# Substitutions in a minibinder against a probable molybdenum cofactor guanylyltransferase

The target was a probable molybdenum cofactor guanylyltransferase from Bacillaceae.

Target sequence: MKDTEKRKSETTAILLAGGKSSRMGVNKALLSMSHGVNIAAIAGELEKEAGGALLITNTPESYKFLGLPMIADRYKDSGPLGGIHAGLCASKTDINLIAACDMPFIKAEAAREMVMHIGEYDAAVPEIHGQMHPLFAVYRRSCLPVLQACLEEGQLRVRQFLNGVRVKVLKETDFKLFHQQPEFFPHIFYNMNDREEYEKAKKLEREYRHFLN

Starting binder sequence: MTEEEMKEALRRMAERKLKRLTARQKRILKKAGKEGARNPKLQAQLEETTRQKRMVKQILRELAQ

This is the structural model for those sequences.
């Protein structure tokens, strides 16, 4: 639809690849599953709902193969807030989709619904099974002055940042995809934090292949 | 007044200003959390307060050398 195409062109995807992967001993963004390298699959999925994608990394040589614009964090050792800040600064659109590289099952449909729900809010953040997912969420550029203030004060907790903006919290029932595919939906928010979780992710991918494609 | 006494006076002035700016920043952040950060006036006030705090912190770092 024309409204959908306009919304896509006014949205930027921001992928957070940076950070320490010490628990796994490898860069989890570059791990492969049956559908290819995880970060590449996530980028391709989000580009279905965005006019372009940006990669936030401090090791751009590792990601040259993606052919994406790459931006470094400006605040060393500032965790995910530093990455969100760098992405919003570089973005040319008001609406921005944030995605971490440790969520291999991200779906464009869920991202689209978050964009559609933001309304007048500064951010739209899912809360699934009582857990907030601020690293698969939508942020307006209006979040930048609040992010800047947090980062310059050394306040690196995402919850504290969110207290300084208006957040639309999206529950499972706010997603059409939850009603359409209730068994698959929670897996969209699966995080990989260690090798055990990576192996579980590969099993889940095989089990739910037709939903992931 | 000795150089050390002048540095101490400047340090106290900078610390008082930093405290006032911190209180101002907290008020602006609380308002932004309730009303939204999209208001251009709130954005400008927050950006200016953050910039002023950065400058005062730099002064304090220089005085500590």
């Amino acid at each position: 639809m024309k409204d959908t195409e306009k919304r896509k062109s006014e949205t930027t995807a921001i992928l957070l690849a940076g950070g320490k992967s010490s628990r796994m001993g490898v860069n989890k963004a570059l791990l492969s599953m049956s559908h290819g390298v995880n970060i590449a699959a996530i980028a391709g999925e989000l580009e279905k709902e965005a006019g372009g994608a940006l990669l936030i990394t401090n090791t751009p040589e590792s990601y040259k193969f993606l052919g994406l614009p790459m931006i470094a964090d400006r605040y060393k050792d500032s965790g995910p807030l530093g990455g969100i800040h760098a992405g919003l600064c570089a973005s040319k659109t008001d609406i921005n989709l944030i995605a971490a590289c440790d969520m291999p099952f991200i779906k464009a449909e869920a991202a689209r619904e978050m964009v559609m729900h933001i309304g007048e809010y500064d951010a739209a953040v899912p809360e699934i099974h009582g857990q907030m997912h601020p690293l698969f969420a939508v942020y307006r550029r209006s979040c930048l002055p609040v992010l800047q203030a947090c980062l310059e004060e050394g306040q690196l907790r995402v919850r504290q940042f969110l207290n300084g903006v208006r957040v639309k919290v999206l529950k499972e029932t706010d997603f059409k995809l939850f009603h359409q595919q209730p068994e698959f939906f929670p897996h969209i928010f699966y995080n990989m934090n260690d090798r055990e979780e990576y192996e579980k992710a590969k099993k889940l991918e095989r089990e739910y292949r037709h939903f992931l494609n | 007044m000795t150089e050390e006494e002048m540095k101490e006076a400047l340090r106290r002035m900078a610390e008082r200003k930093l405290k006032r700016l911190t209180a101002r920043q907290k008020r602006i952040l609380k308002k932004a959390g309730k009303e939204g950060a999209r208001n251009p006036k709130l954005q400008a006030q927050l950006e200016e307060t953050t910039r002023q705090k950065r400058m005062v912190k730099q002064i304090l770092r220089e005085l500590a050398q």

All structures and binding outcomes described here were computed, and none was measured in an experiment.

## A to R at position 37

The first variant changed A to R at position 37, in the loop between the binder's two helices, and was predicted to bind much worse than the starting design. The alanine had rested against target S142 and hydrogen-bonded through its backbone to target D122. With arginine, no reliable bound arrangement emerged. The long side chain may have been hard to accommodate in this particular sequence, and the starting design remained the running best.

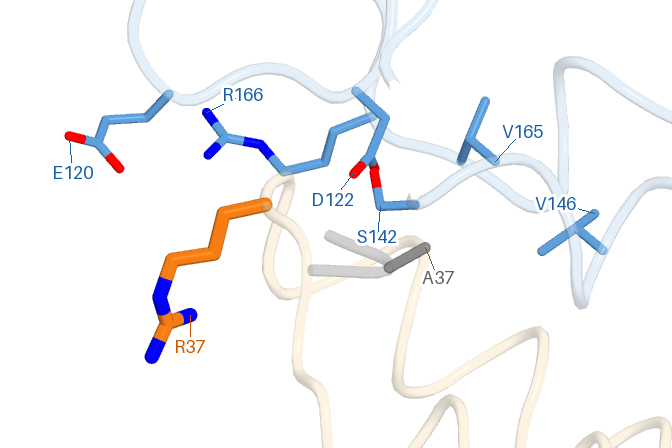
A to R at position 37, overlaid on the earlier pose near target E120, D122 and S142, with the old side chain gray, the new one orange and target residues blue. In every panel, a dashed line is a polar contact in that particular model; only those that persist from model to model count as bonds in the text.

## L to D at position 10, G to K at 33 and E to R at 35

Three substitutions in the first helix, L to D at position 10, G to K at 33 and E to R at 35, were together predicted to diminish binding sharply. Binder L10 had made no lasting target contact, G33 had grazed target residues N163 to R166, and E35 had brushed target R166. The variant could not be placed with confidence. Added positive charge near that arginine, crowding at position 33 or a helix weakened by aspartate could each have contributed.

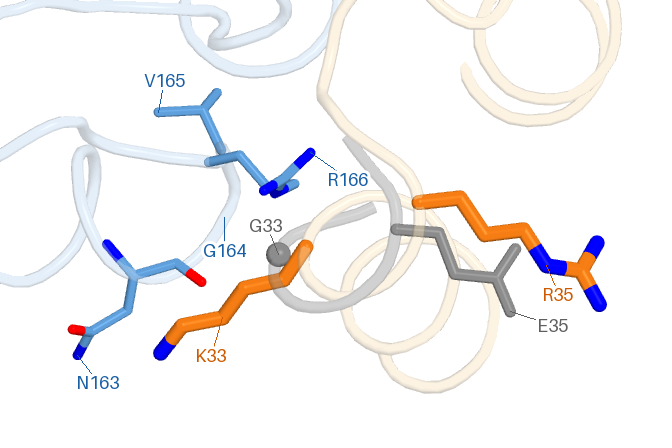
G to K at position 33 and E to R at 35, overlaid on the earlier pose beside target N163 to R166.

## A to Y at position 32

Changing A to Y at position 32, in the first helix, was predicted to boost binding. The alanine had scarcely reached the target, whereas the tyrosine lay against target V146, G164 and V165 and hydrogen-bonded to the backbone of target S142. Its ring apparently covered a largely nonpolar patch while carrying a hydroxyl to a polar partner.

Next door, binder G33 gained a backbone-to-backbone hydrogen bond with target G164. The loop adjusted too: binder A37 left target S142, and binder R38 lost its backbone bond to target D122 and exchanged one like-charged target neighbor, R140, for another, R166. This variant became the running best.

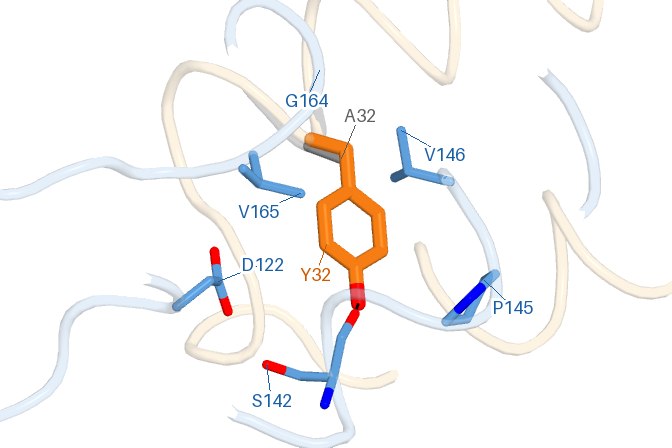
A to Y at position 32, with target S142, V146, G164 and V165.

## G to D at position 33

The substitution of G to D at position 33, late in the first helix, was predicted to be strongly deleterious. The glycine had bonded to the backbone of target G164, and the aspartate variant had no dependable binding geometry. Backbones that approach so closely probably leave little room for a side chain, especially a charged one that needs water around it.

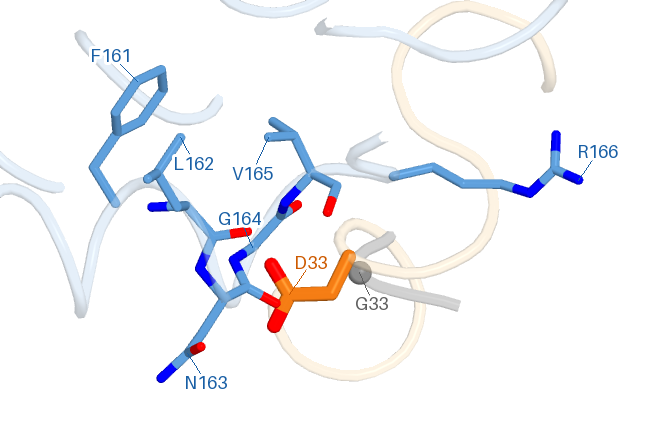
G to D at position 33, overlaid on the earlier pose near target N163, G164 and V165.

## G to S at position 33

A variant with G to S at position 33 was predicted to bind worse than the running best. Serine touched target G164, but the hydrogen bond between the backbones disappeared, and binder Y32 lost contact with target V165. The penalty was milder than with aspartate, yet even this small side chain seemed to hold the chains apart. Glycine was retained.

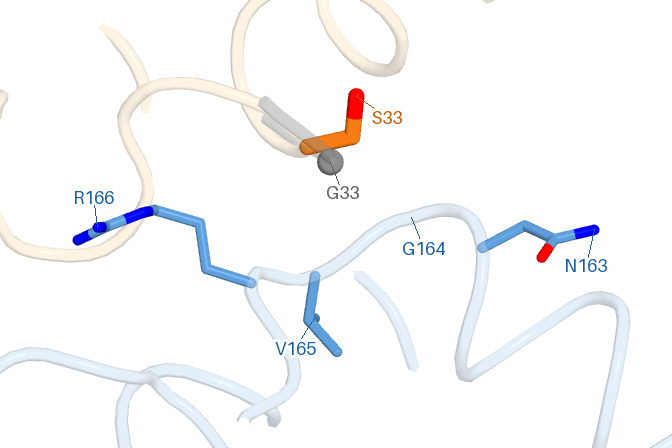
G to S at position 33, beside target G164 and V165.

## K to N at position 53

In the second helix, K to N at position 53 was predicted to diminish binding greatly. The lysine had formed a salt bridge with target E153, and with asparagine the binder found no convincing placement. A short, neutral amide presumably supplied neither the reach nor the charge for that pairing.

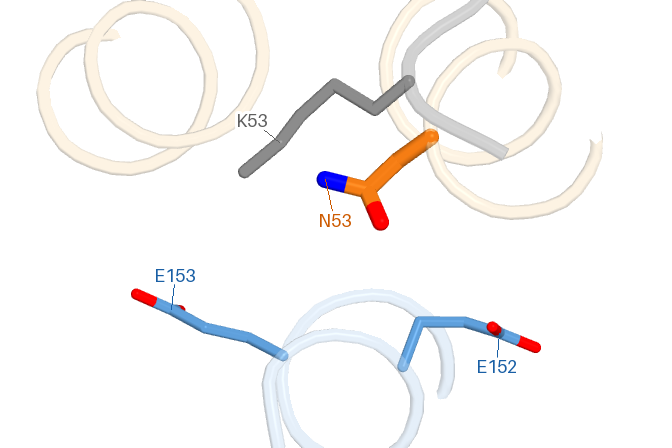
K to N at position 53, with target E152 and E153.

## Y to M at position 32

With Y to M at position 32, the design was predicted to bind far worse. Methionine still met target V146 but gave up the hydrogen bond to target S142 and the packing on G164 and V165. The backbone bond from binder G33 to target G164 went as well.

In the loop, binder A37 settled against target S142 and V165, while binder R38 regained its bond to target D122 and moved away from target R166. These gains evidently did not compensate, which suggested that position 32 needed more than a flexible hydrophobic group.

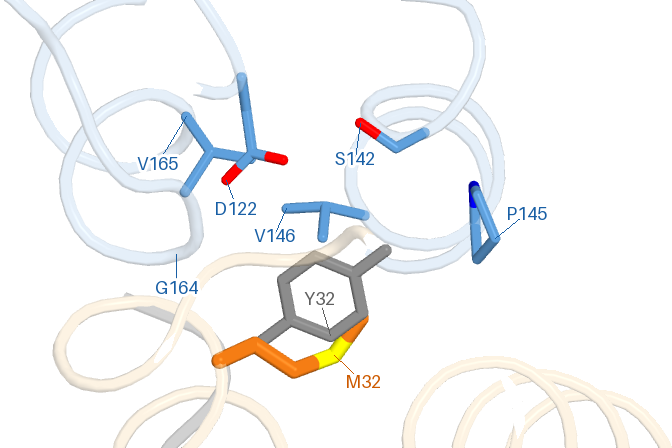
Y to M at position 32, among target S142, V146, G164 and V165.

## K to R at position 53

Exchanging K to R at position 53 was predicted to be highly deleterious. Arginine preserved the positive charge that lysine had offered target E153, yet no trustworthy complex was obtained. Taken with the asparagine result, this hinted that the site depended on lysine's shape as well as its charge, although the contacts did not show why.

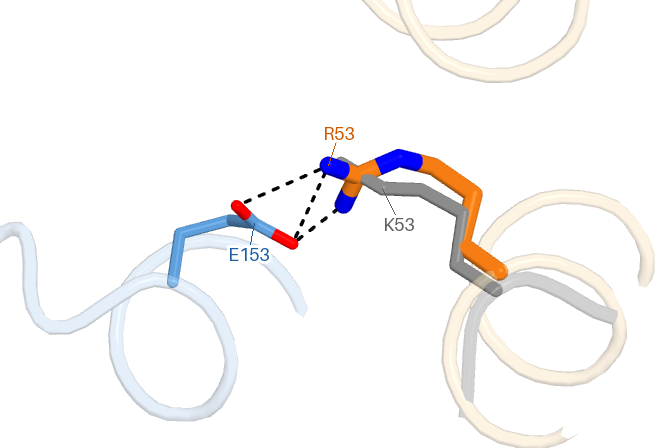
K to R at position 53, next to target E153.

## Q to W at position 43

The substitution of Q to W at position 43, in the second helix, was predicted to be beneficial. Glutamine had contacted only target P145, while tryptophan spread over target R141, S142 and P145. A broad aromatic ring suits both a proline ring and the aliphatic stem of an arginine, so the wider coverage plausibly explained the gain.

Elsewhere, binder Y32 reached target P145 as binder E47 lost it, and binder T50 came against target E152. The variant, carrying both Y32 and W43, became the running best.

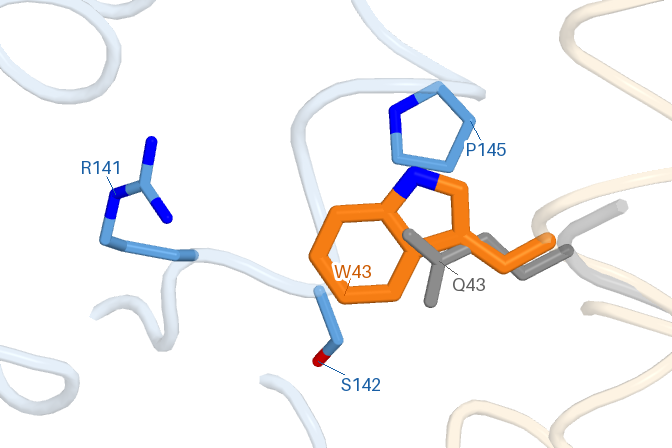
Q to W at position 43, with target R141, S142 and P145.

## G to S at position 36

In the loop, G to S at position 36 was predicted to diminish binding. Glycine had only skimmed target D122 and R166, whereas serine hydrogen-bonded to the former and leaned on the latter. However, packing was lost between binder Y32 and target V165, binder R38 and target R166, and binder T50 and target E152. The new hydrogen bond apparently came at the expense of the wider fit.

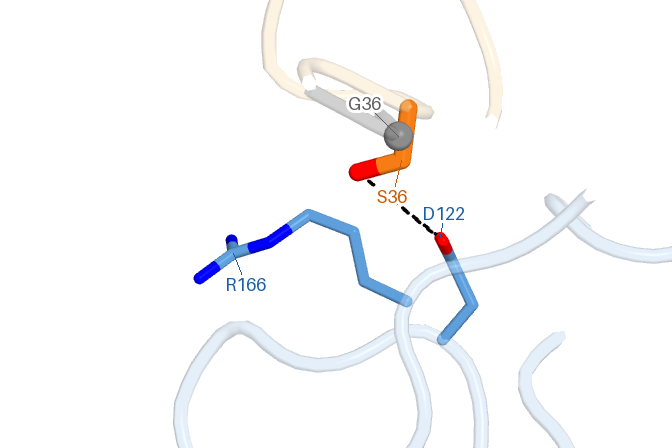
G to S at position 36, near target D122 and R166.

## Y to I at position 32, G to K at 33 and E to R at 35

A variant combining Y to I at position 32, G to K at 33 and E to R at 35 was predicted to bind much worse. It had no well-defined position on the target. Binder Y32 and G33 had bonded to the backbones of target S142 and G164, respectively, while binder E35 had lain at the edge of target R166. Disruption of those bonds was a likely cause, though the three effects could not be separated.

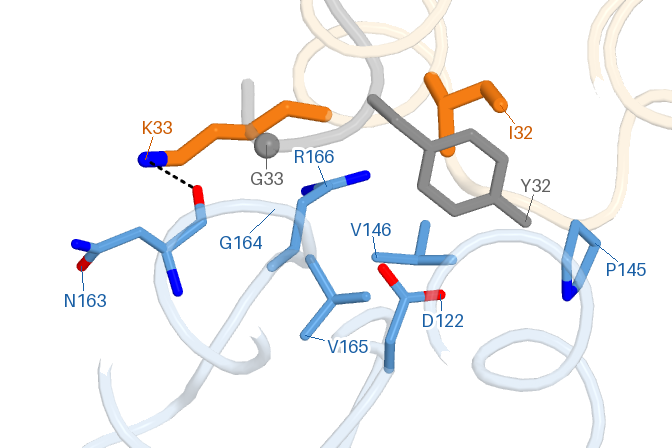
Y to I at position 32 and G to K at 33, with target P145, V146, G164 and V165.

## E to W at position 35, T to I at 50 and R to M at 54

Together, E to W at position 35, T to I at 50 and R to M at 54 were predicted to be severely deleterious. Binder E35 had made only glancing contact with target R166, but in the second helix T50 had touched target E152 and R54 had formed a salt bridge with it. The new binder could not be placed reliably. Nonpolar side chains probably made poor partners for that carboxylate, but no single substitution could be blamed.

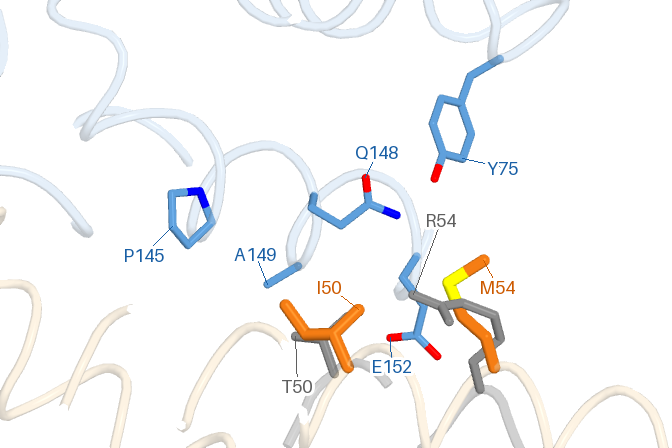
T to I at position 50 and R to M at 54, near target Q148, A149 and E152.

## L to Y at position 46

Changing L to Y at position 46, in the second helix, was predicted to diminish binding substantially. Leucine had nestled against target P145 and V146, and the tyrosine variant yielded no credible bound structure. The larger, stiffer ring and its hydroxyl may have been a poor match for a snug nonpolar site.

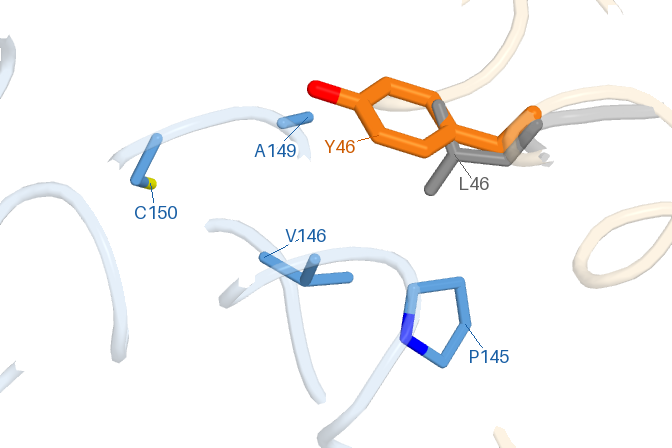
L to Y at position 46, overlaid on the earlier pose by target P145, V146 and A149.

## Q to K at position 25

After a change of Q to K at position 25, in the first helix, the design was predicted to bind far worse. Glutamine had made only marginal contact with target A149 and E153, and with lysine the binder's placement became uncertain. A positive charge near a glutamate would ordinarily seem favorable, so the contacts did not explain this result.

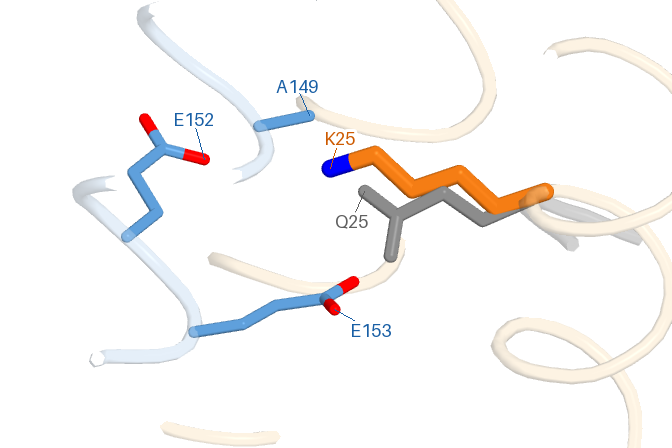
Q to K at position 25, with target A149, E152 and E153.

## K to R at position 34

The substitution of K to R at position 34, near the end of the first helix, was predicted to be neutral. Both residues made a backbone hydrogen bond to target R166, an interaction that presumably depended little on which long, basic side chain was attached. The running best kept its lysine.

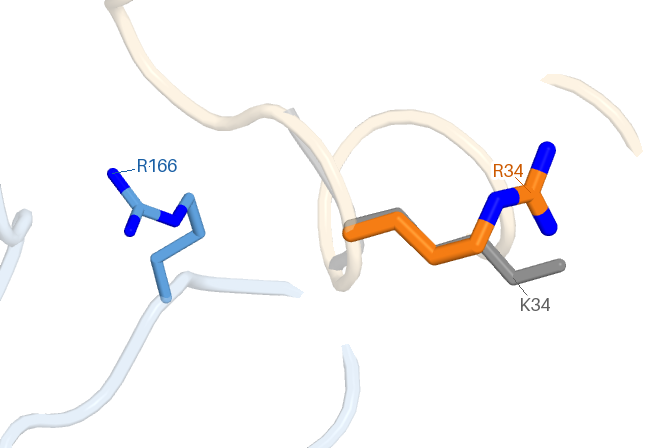
K to R at position 34, beside target R166.

## Q to D at position 25, Y to F at 32 and R to K at 38

Combining Q to D at position 25, Y to F at 32 and R to K at 38 was predicted to diminish binding steeply. No clear binding mode remained. Phenylalanine lacked the hydroxyl with which binder Y32 had probably bonded to target S142, aspartate put negative charge where binder Q25 had approached target E153, and lysine replaced a loop arginine that had rested on target E120 and R166. Any of these could have mattered, so the value of the hydroxyl alone stayed unresolved.

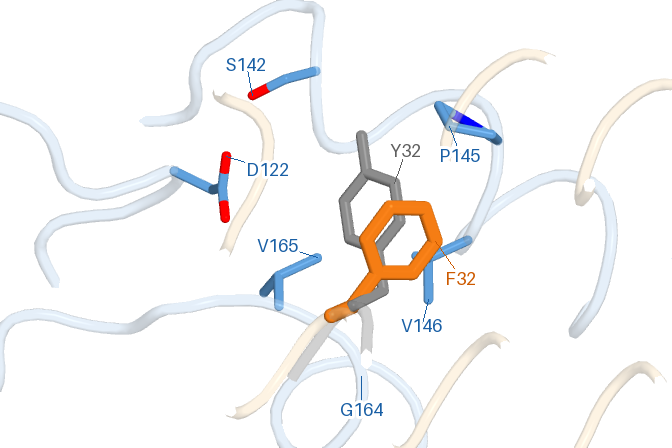
Y to F at position 32, overlaid on the earlier pose among target S142, P145, V146 and V165.

## A to R at position 37, M to E at 55 and K to R at 57

A variant with A to R at position 37, M to E at 55 and K to R at 57 was predicted to bind better, and it became the running best. In the loop, R37 kept the backbone bond to target D122, packed against target E120, D122 and R140, and formed a salt bridge with E120 despite the nearby positive charge of R140. In the second helix, position 55 had no persistent target contact before or after. Binder R57 preserved the salt bridge with target E153 but lost lysine's hydrogen bond to the backbone of target E152.

On its own in the starting design, the same substitution at position 37 had been predicted to be strongly deleterious. Binder Y32 and W43 may since have seated the loop so that arginine fitted, or the two accompanying substitutions may have made the difference. The gain could be assigned only to the combination.

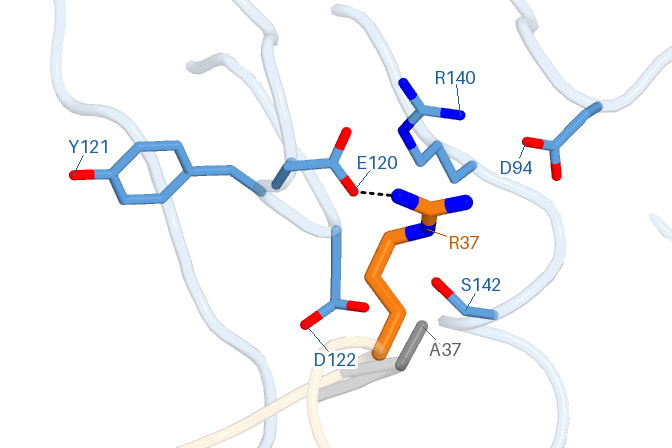
A to R at position 37, with target E120, D122 and R140.

## The final design

The best design overall carried A to Y at position 32, A to R at 37, Q to W at 43, M to E at 55 and K to R at 57. It was predicted to bind far better than the starting design, and its interface was modelled with confidence.

Final binder sequence: MTEEEMKEALRRMAERKLKRLTARQKRILKKYGKEGRRNPKLWAQLEETTRQKREVRQILRELAQ

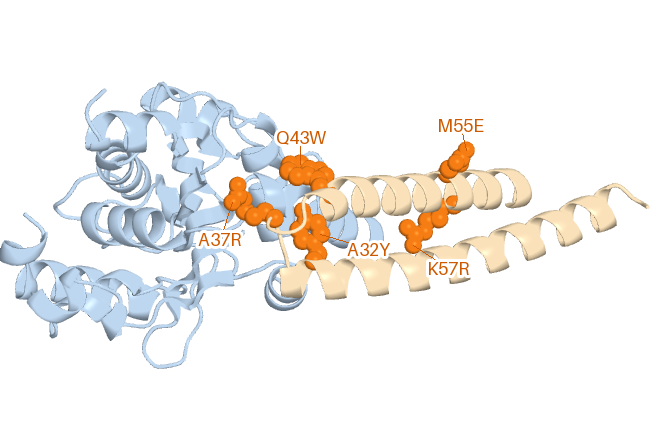
The whole final complex, with the target pale blue, the binder pale orange and the side chains that differ from the start as orange spheres.

## What the predictions favored for this target

The predictions favored a nonpolar center built around target P145 and V146. The binder supplied leucines at positions 29 and 46, the former never varied, and a broad tryptophan at 43. Tyrosine at 32 combined packing with a hydrogen bond to the backbone of target S142, and glycine at 33 allowed the close approach to target G164.

Around that center, they favored basic side chains opposite the target's acids: binder K53 and R57 at target E153, and binder R54 at target E152. Of the residues tried at position 53, only lysine served, whereas position 34 accepted lysine or arginine. Arginine at 37, facing target E120, was favored only in the company of the other retained substitutions.

The changes to avoid on this evidence were a side chain at position 33, methionine at 32, serine at 36, tyrosine at 46 and lysine at 25. More tentatively, the predictions also argued against nonpolar replacements opposite target E152.